Engineer: The target is a transcriptional regulator from Sphingobacteriaceae, possibly just one domain of it.

Target sequence: MQPAVKKSPLLFVTWQHLHILTQQCETTCRLELSRYCSKYGVERLHIYQLCEEYHLTREQLYFHLNM

Starting antibody Fv, with heavy (HC) and light (LC) chains each numbered sequentially: VH: EVQLQQSGADLVKPGASVKLSCTASGFTITDVLMHWVKQRPEQGLEWIGRINPAKGRIKYDPKFQGKATITTDTSSNTAYLQLSSLTSEDTAVYYCASSDEEDESNMDYWGQGTSVTVSS VL: DIQMTQSPASLSASVGETVTITCRASGNIAILLAWYQQKQGKSPQLLVYSADNLADGVPSRFSGSGSGTQYSLKINSLQPEDFGSYYCQHGFSIPWTFGGGTKLEIK

Modelled complex:
């Protein structure tokens, strides 16, 4: 039996992060995430790109995400 | 051993097209993002674009939209760069490069480069 | 588009000296910056990624730093094999762009 895996800080944005920030449903959040990825031209949206979108520091964004 | 092997030098006429190849060994191109970079002696390095071969998603620098076409053939583990309507401004060395899908902000493996010369 | 302004364009130094190369981005690139070394007649090689992480096999005399719009590459105790060209590159948003390069020559 393996010990519980310790979680590392996330560097990439998930739809659940957008749900917390916007209160939109899963489908809308997944579409918005895809739209951000297309805007930056990336396969995965980095947390710092989301900071740029919201004009927030990393610390402010983590506060809003309860992280 | 991880390697990106590019096709040989080309001398081409203005207005023609050329298709450059970049074959990976030691890894599968569907595990990475494949980039193309142009280098001219006085102009430095210019990123042309990249492809995600696993998903078929392609992104270009707008400057190369219409000039460059990036494709892959996953069965031969090869990426391609096609350049159309060649002019003297297209005379350059062209590199392919790969990036880890988990860190797409940089390019950690580079091919040896292919020299393209557009005759006058 | 984010433009990278790299300085100096050329630099002469002796073996054993310490040099610093800088890049300024025209907008925030949030540490998504890489440094490459290109020796004469060779392809670029990754030195530093995410502003301050050394790529595998890169000697510890190389170090990267910076955040926001300003970044530096420092080379301590220059060795003969360190001479060549250096480029910064951001990977924050399409298109990826490179600095104009720094040619490091032996004095």
């Amino acid at each position: 039996m393996q010990p519980a895996v310790k979680k590392s800080p996330l560097l990439f944005v998930t739809w659940q992060h957008l749900h917390i920030l916007t209160q939109q449903c899963e489908t809308t959040c997944r579409l918005e995430l895809s739209r951000y990825c297309s805007k930056y031209g990336v396969e995965r949206l980095h947390i710092y790109q989301l900071c740029e979108e919201y004009h927030l520091t990393r610390e402010q964004l983590y506060f809003h995400l309860n992280m | 051993e991880v390697q990106l092997q590019q096709s040989g030098a080309d001398l081409v006429k203005p207005g023609a097209s050329v298709k450059l190849s970049c074959t990976a060994s030691g890894f599968t191109i569907t595990d990475v993002l494949m980039h193309w970079v142009k280098q001219r002696p006085e102009q430095g390095l210019e990123w042309i674009g990249r492809i995600n071969p696993a998903k078929g998603r392609i992104k270009y620098d707008p400057k190369f939209q219409g000039k460059a076409t990036i494709t892959t053939d996953t069965s031969s583990n090869t990426a391609y760069l096609q350049l159309s309507s060649l002019t003297s401004e297209d005379t350059a060395v062209y590199y392919c490069a790969s990036s880890d899908e988990e860190d797409e902000s940089n390019m950690d493996y580079w091919g040896q480069g292919t020299s393209v010369t557009v005759s006058s | 588009d984010i433009q990278m302004t790299q300085s100096p364009a050329s630099l002469s130094a002796s073996v054993g000296e310490t040099v610093t190369i800088t890049c300024r981005a025209s907008g925030n690139i949030a540490i998504l910056l890489a440094w490459y070394q290109q020796k004469q007649g060779k392809s670029p090689q990754l030195l530093v990624y995410s502003a301050d992480n050394l790529a595998d096999g890169v000697p510890s005399r190389f170090s990267g730093s910076g955040s926001g719009t300003q970044y530096s590459l420092k080379i301590n105790s220059l060795q003969p094999e360190d001479f060549g060209s250096y480029y910064c590159q951001h990977g924050f948003s399409i298109p990826w762009t490179f600095g104009g390069g720094t040619k490091l020559e032996i004095k």

Analyst: All structures and binding changes here are computed predictions, not experimental observations.

Engineer: What happens with HC R50Y and LC S93N together?

Analyst: The variant scores below the starting design. HC Tyr50 keeps arginine's hydrogen bond to the backbone of target Gly41, but trades the salt bridge with target Glu43 for a hydrogen bond and packing. LC Asn93 lies against target Tyr40, as serine does. Neither replacement can be blamed individually.

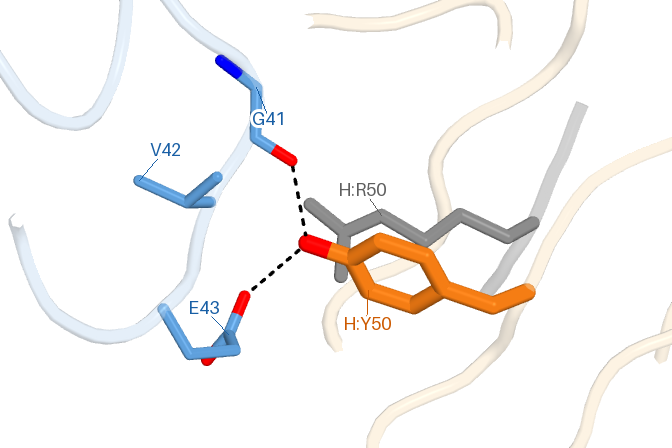
HC R50Y beside target Gly41, Val42 and Glu43, with the old side chain gray, the new one orange and target residues blue. Only one of the repeated predictions is pictured each time, with dashes for its possible hydrogen bonds; the text counts only contacts that most of the models share.

Engineer: And HC E104L, in CDR-H3?

Analyst: A large predicted loss. HC Glu104 rests against target Val42 and Glu43 and hydrogen-bonds to the backbone of Glu43 and Arg44. Leucine's side chain cannot form such bonds, which may be why no reliable pose emerges.

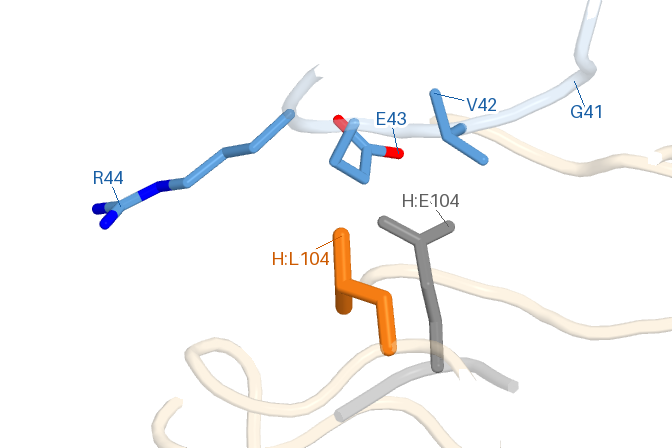
HC E104L with target Gly41, Val42, Glu43 and Arg44.

Engineer: What about HC E104P with LC F92Y?

Analyst: The modelled interface deteriorates sharply, again without a trustworthy pose. Proline also removes the HC Glu104 carboxylate, which could be explanation enough. LC Phe92 normally packs against target Tyr40, Gln49 and Glu52, but the effect of adding a hydroxyl there cannot be separated out.

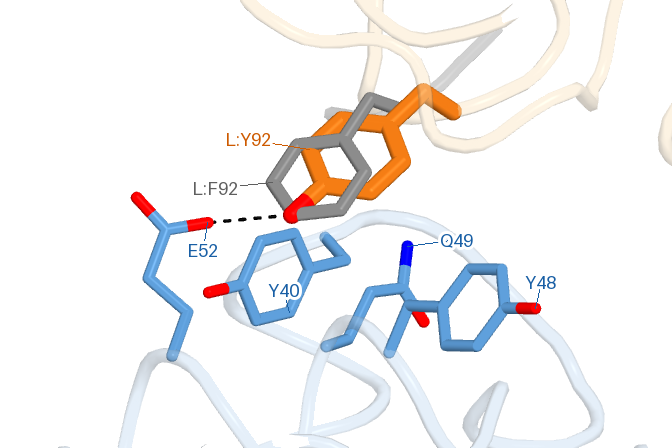
LC F92Y with target Tyr40, Tyr48, Gln49 and Glu52.

Engineer: How does HC E102Y fare?

Analyst: It scores about level with the start and is not kept. Tyrosine gives up the salt bridge to target Arg44 but packs against both Arg44 and Phe12, while the backbone of HC Glu101 gains a hydrogen bond to Arg44. These changes plausibly cancel.

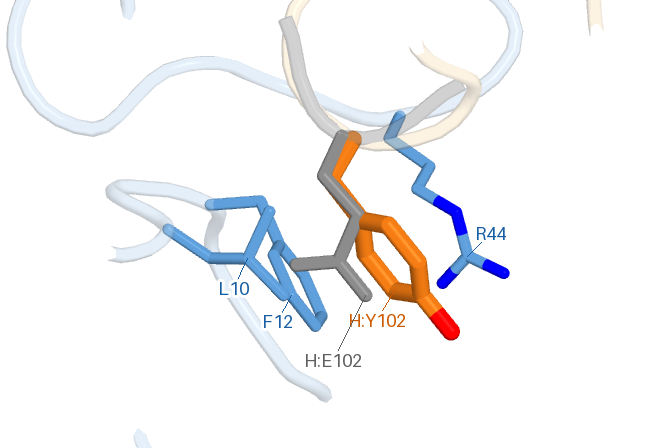
HC E102Y with target Leu10, Phe12 and Arg44, the old binder laid onto the new pose.

Engineer: What does LC A30V do in CDR-L1?

Analyst: It brings a predicted loss. Alanine sits against target Tyr48, and valine reaches Glu52 as well. A branched, nonpolar group may be awkward beside that carboxylate, though the contacts alone do not settle it.

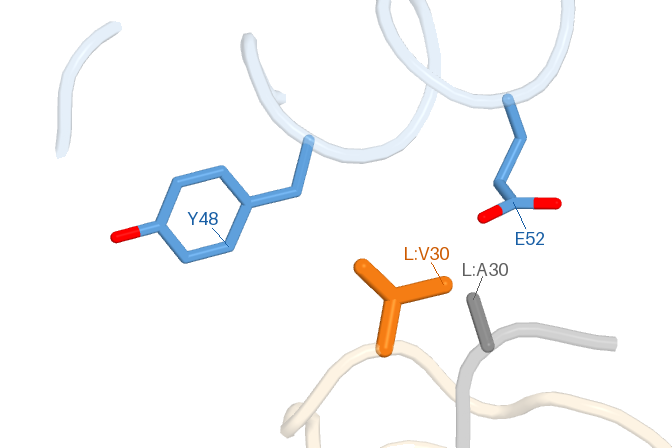
LC A30V with target Tyr48 and Glu52.

Engineer: Suppose we combine HC L33H and HC K59D.

Analyst: That scores below the start. HC His33 adds a hydrogen bond to leucine's packing on target Glu43, while HC position 59 only grazes the target either way. HC Arg50 and Arg57 lose their salt bridges to Glu43, although HC Lys55 gains one and Arg57 finds the backbone of target Val42. The rearrangement may be costly, but either replacement could cause it.

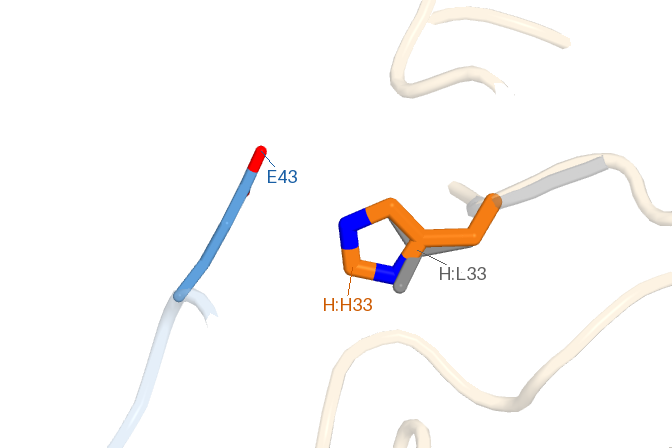
HC L33H with target Glu43, the old binder laid onto the new pose.

Engineer: And LC L32M?

Analyst: The modelled interface improves, making this the best design so far. Leucine packs on target His46; methionine keeps that contact and extends to Gln49. Its longer, flexible side chain probably follows the surface more closely.

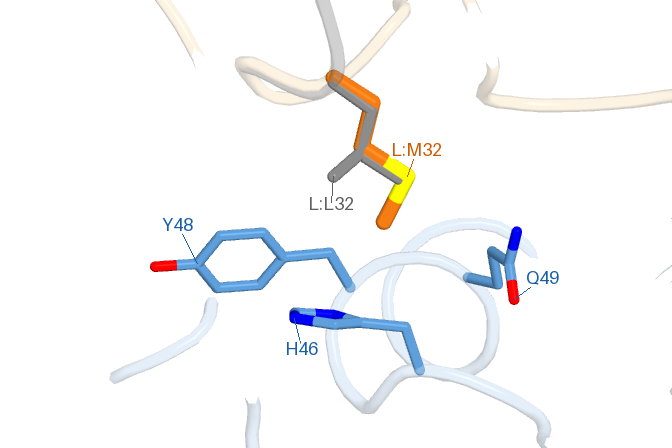
LC L32M with target His46, Tyr48 and Gln49, the old binder laid onto the new pose.

Engineer: With LC Met32 carried forward, what does HC E102Y do?

Analyst: There is no appreciable predicted change, so glutamate stays. Tyrosine again packs on target Phe12 and Arg44, and HC Glu101 takes over the Arg44 salt bridge, apparently compensating. Meanwhile, HC Asp103 loses contact with target Leu10, and LC Tyr49 loses its hydrogen bond to the backbone of target Lys7.

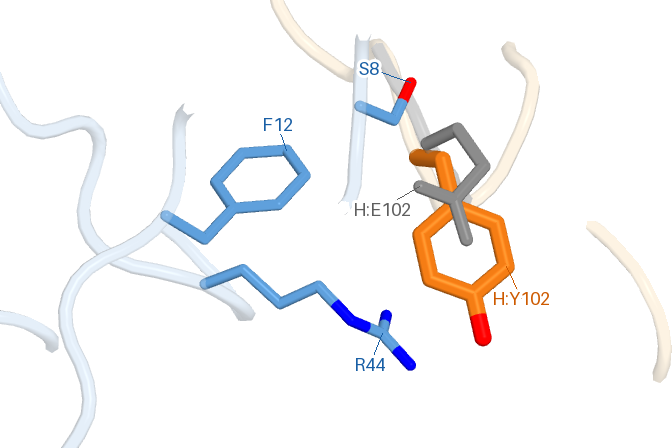
HC E102Y with target Ser8, Phe12 and Arg44.

Engineer: What about HC D100W?

Analyst: It scores far below the best design so far. Neither residue touches the target consistently, yet HC Leu33 comes away from target Glu43, and HC Asp103 from target Leu10. The bulky ring may act indirectly by reshaping CDR-H3.

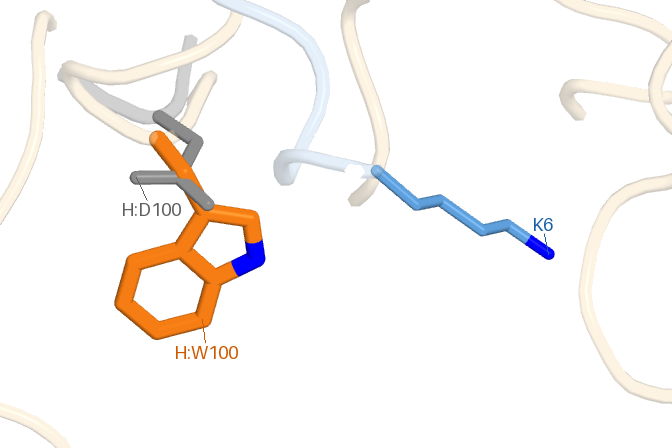
HC D100W with target Lys6.

Engineer: How do HC R57F and HC Y109M do together?

Analyst: The predicted loss is large. In CDR-H2, phenylalanine offers target Glu43 only packing where arginine provides a salt bridge, and HC Leu33 and Arg50 lose their hold on Glu43 too. HC Met109 also drops tyrosine's contact with target Pro3, so both replacements could contribute.

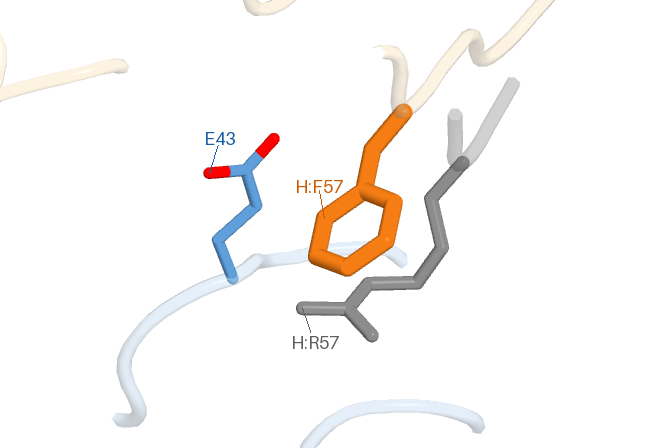
HC R57F with target Glu43.

Engineer: And HC R57Y paired with LC D56E?

Analyst: The modelled interface deteriorates badly. HC Tyr57 likewise packs on target Glu43 without balancing its charge, and the same HC Leu33 and Arg50 contacts vanish. LC Glu56 loses aspartate's packing on target Ala4 and Val5, so the cause is again uncertain.

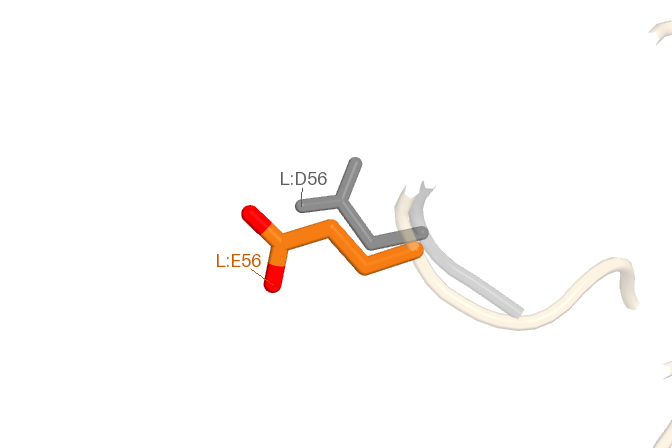
LC D56E, the old binder laid onto the new pose, with no target residue close enough to draw.

Engineer: What does HC R57L do alone?

Analyst: It also scores far below the best design so far. Leucine hardly reaches target Glu43, and HC Leu33 and Arg50 disengage once more, despite a new salt bridge from HC Lys55. This isolates HC position 57 and suggests that its long, positive side chain organizes the contacts around Glu43.

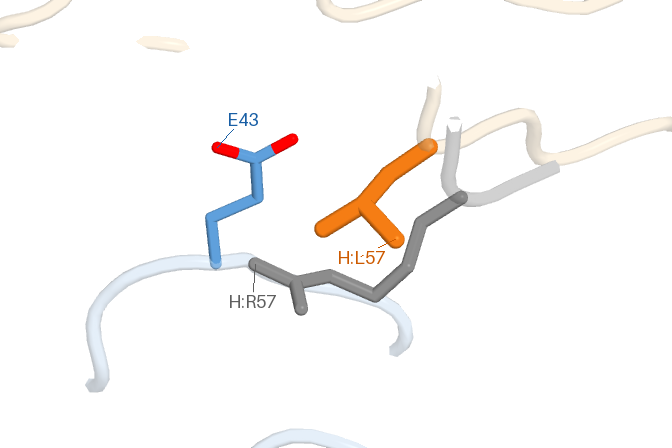
HC R57L with target Glu43.

Engineer: What about HC R50K?

Analyst: A predicted gain, and it becomes the best design so far. Lysine keeps the hydrogen bond to the backbone of target Gly41 but not the Glu43 salt bridge, so that bridge appears dispensable. HC Val2 gains a backbone hydrogen bond with target Met1, while HC Glu104 loses its bond to the backbone of target Arg44. These contacts do not clearly explain the gain.

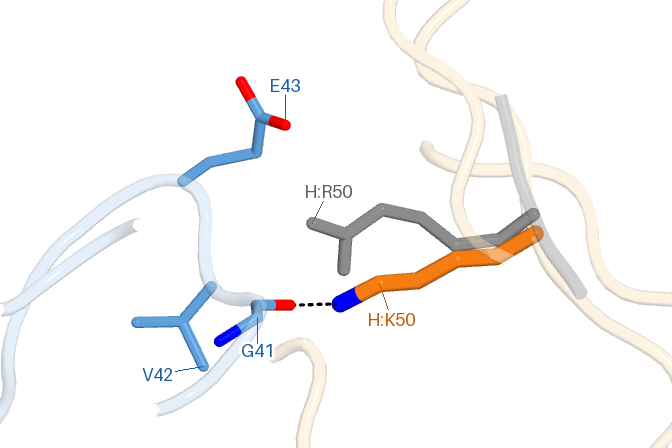
HC R50K with target Gly41, Val42 and Glu43.

Engineer: Keeping HC Lys50 and LC Met32, what follows from HC D103N?

Analyst: It scores about the same and is set aside. Neutral asparagine loses the salt bridge to target Lys6, and the pose shifts. HC Asn106 also lets go of Lys6, and HC Val2 leaves target Met1 and Pro3, while HC Glu104 regains the backbone of target Arg44. Those contacts near the target's N-terminus seem replaceable.

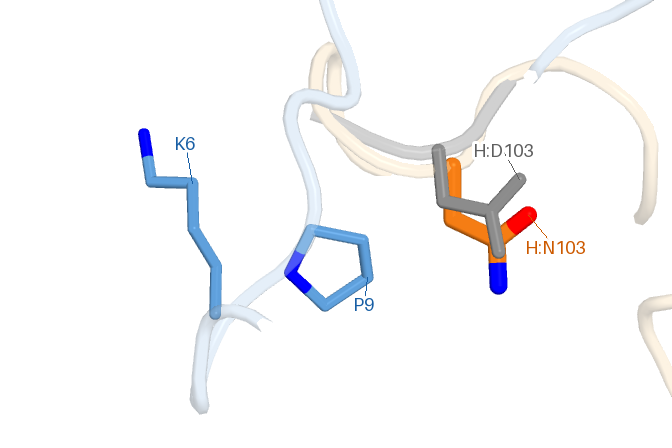
HC D103N with target Lys6 and Pro9.

Engineer: And LC I31W with LC S93K?

Analyst: The modelled interface improves, and both are kept. LC Ile31 packs only on target Tyr48, whereas tryptophan's broad ring also covers Cys51, Thr57 and Arg58. LC Lys93 stays against target Tyr40. Elsewhere, LC Met32 reaches target Tyr48, HC Asp103 meets target Leu11, and the salt bridge to target Arg44 passes from HC Glu102 to Glu101. HC Val2 loses its bond to target Met1, and HC Glu104 its packing on target Glu43. Tryptophan's wider coverage is a plausible cause, but neither replacement is tested alone.

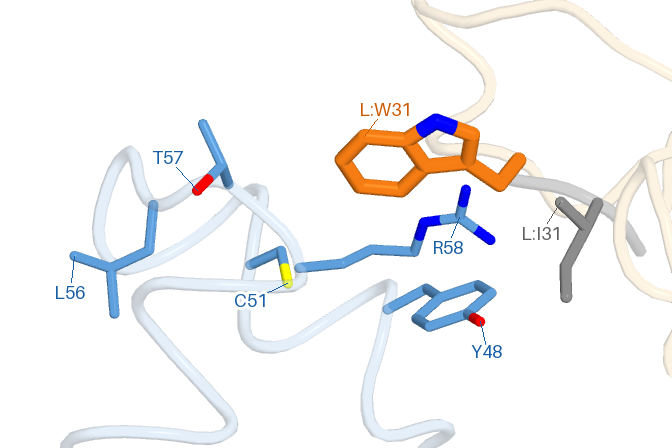
LC I31W with target Tyr48, Cys51, Leu56, Thr57 and Arg58.

Engineer: Which design is best overall?

Analyst: The one carrying HC R50K with LC I31W, L32M and S93K. It scores far above the start, with a confidently predicted interface.

Its sequence is: VH: EVQLQQSGADLVKPGASVKLSCTASGFTITDVLMHWVKQRPEQGLEWIGKINPAKGRIKYDPKFQGKATITTDTSSNTAYLQLSSLTSEDTAVYYCASSDEEDESNMDYWGQGTSVTVSS VL: DIQMTQSPASLSASVGETVTITCRASGNIAWMLAWYQQKQGKSPQLLVYSADNLADGVPSRFSGSGSGTQYSLKINSLQPEDFGSYYCQHGFKIPWTFGGGTKLEIK

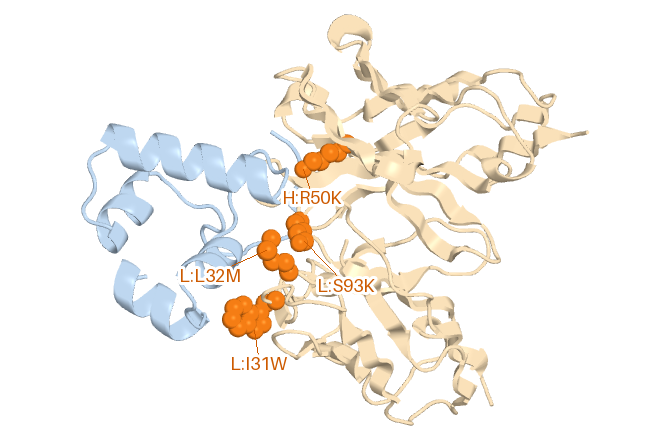
The final complex, with the target pale blue, the binder pale orange and side chains that differ from the start as orange spheres.

Engineer: What does this target want from a binder?

Analyst: The predictions favor polar partners for the target loop from Gly41 to Arg44: arginine at HC 57 pairing with Glu43, glutamate at HC 104 bonding to the backbone, and lysine at HC 50 reaching Gly41. HC Leu33 and Asn52 also contact Glu43, and either HC Glu101 or Glu102 can pair with target Arg44.

Around target Tyr48 and Gln49, they favor broad packing, with methionine at LC 32 and, tested only alongside LC Lys93, tryptophan at LC 31. Small alanine suits LC 30, while LC Phe92 and Ile94 hold target Tyr40.

They argue against uncharged replacements at HC 57, nonpolar ones at HC 104, valine at LC 30 and tryptophan at HC 100, even though that position makes no steady contact with the target.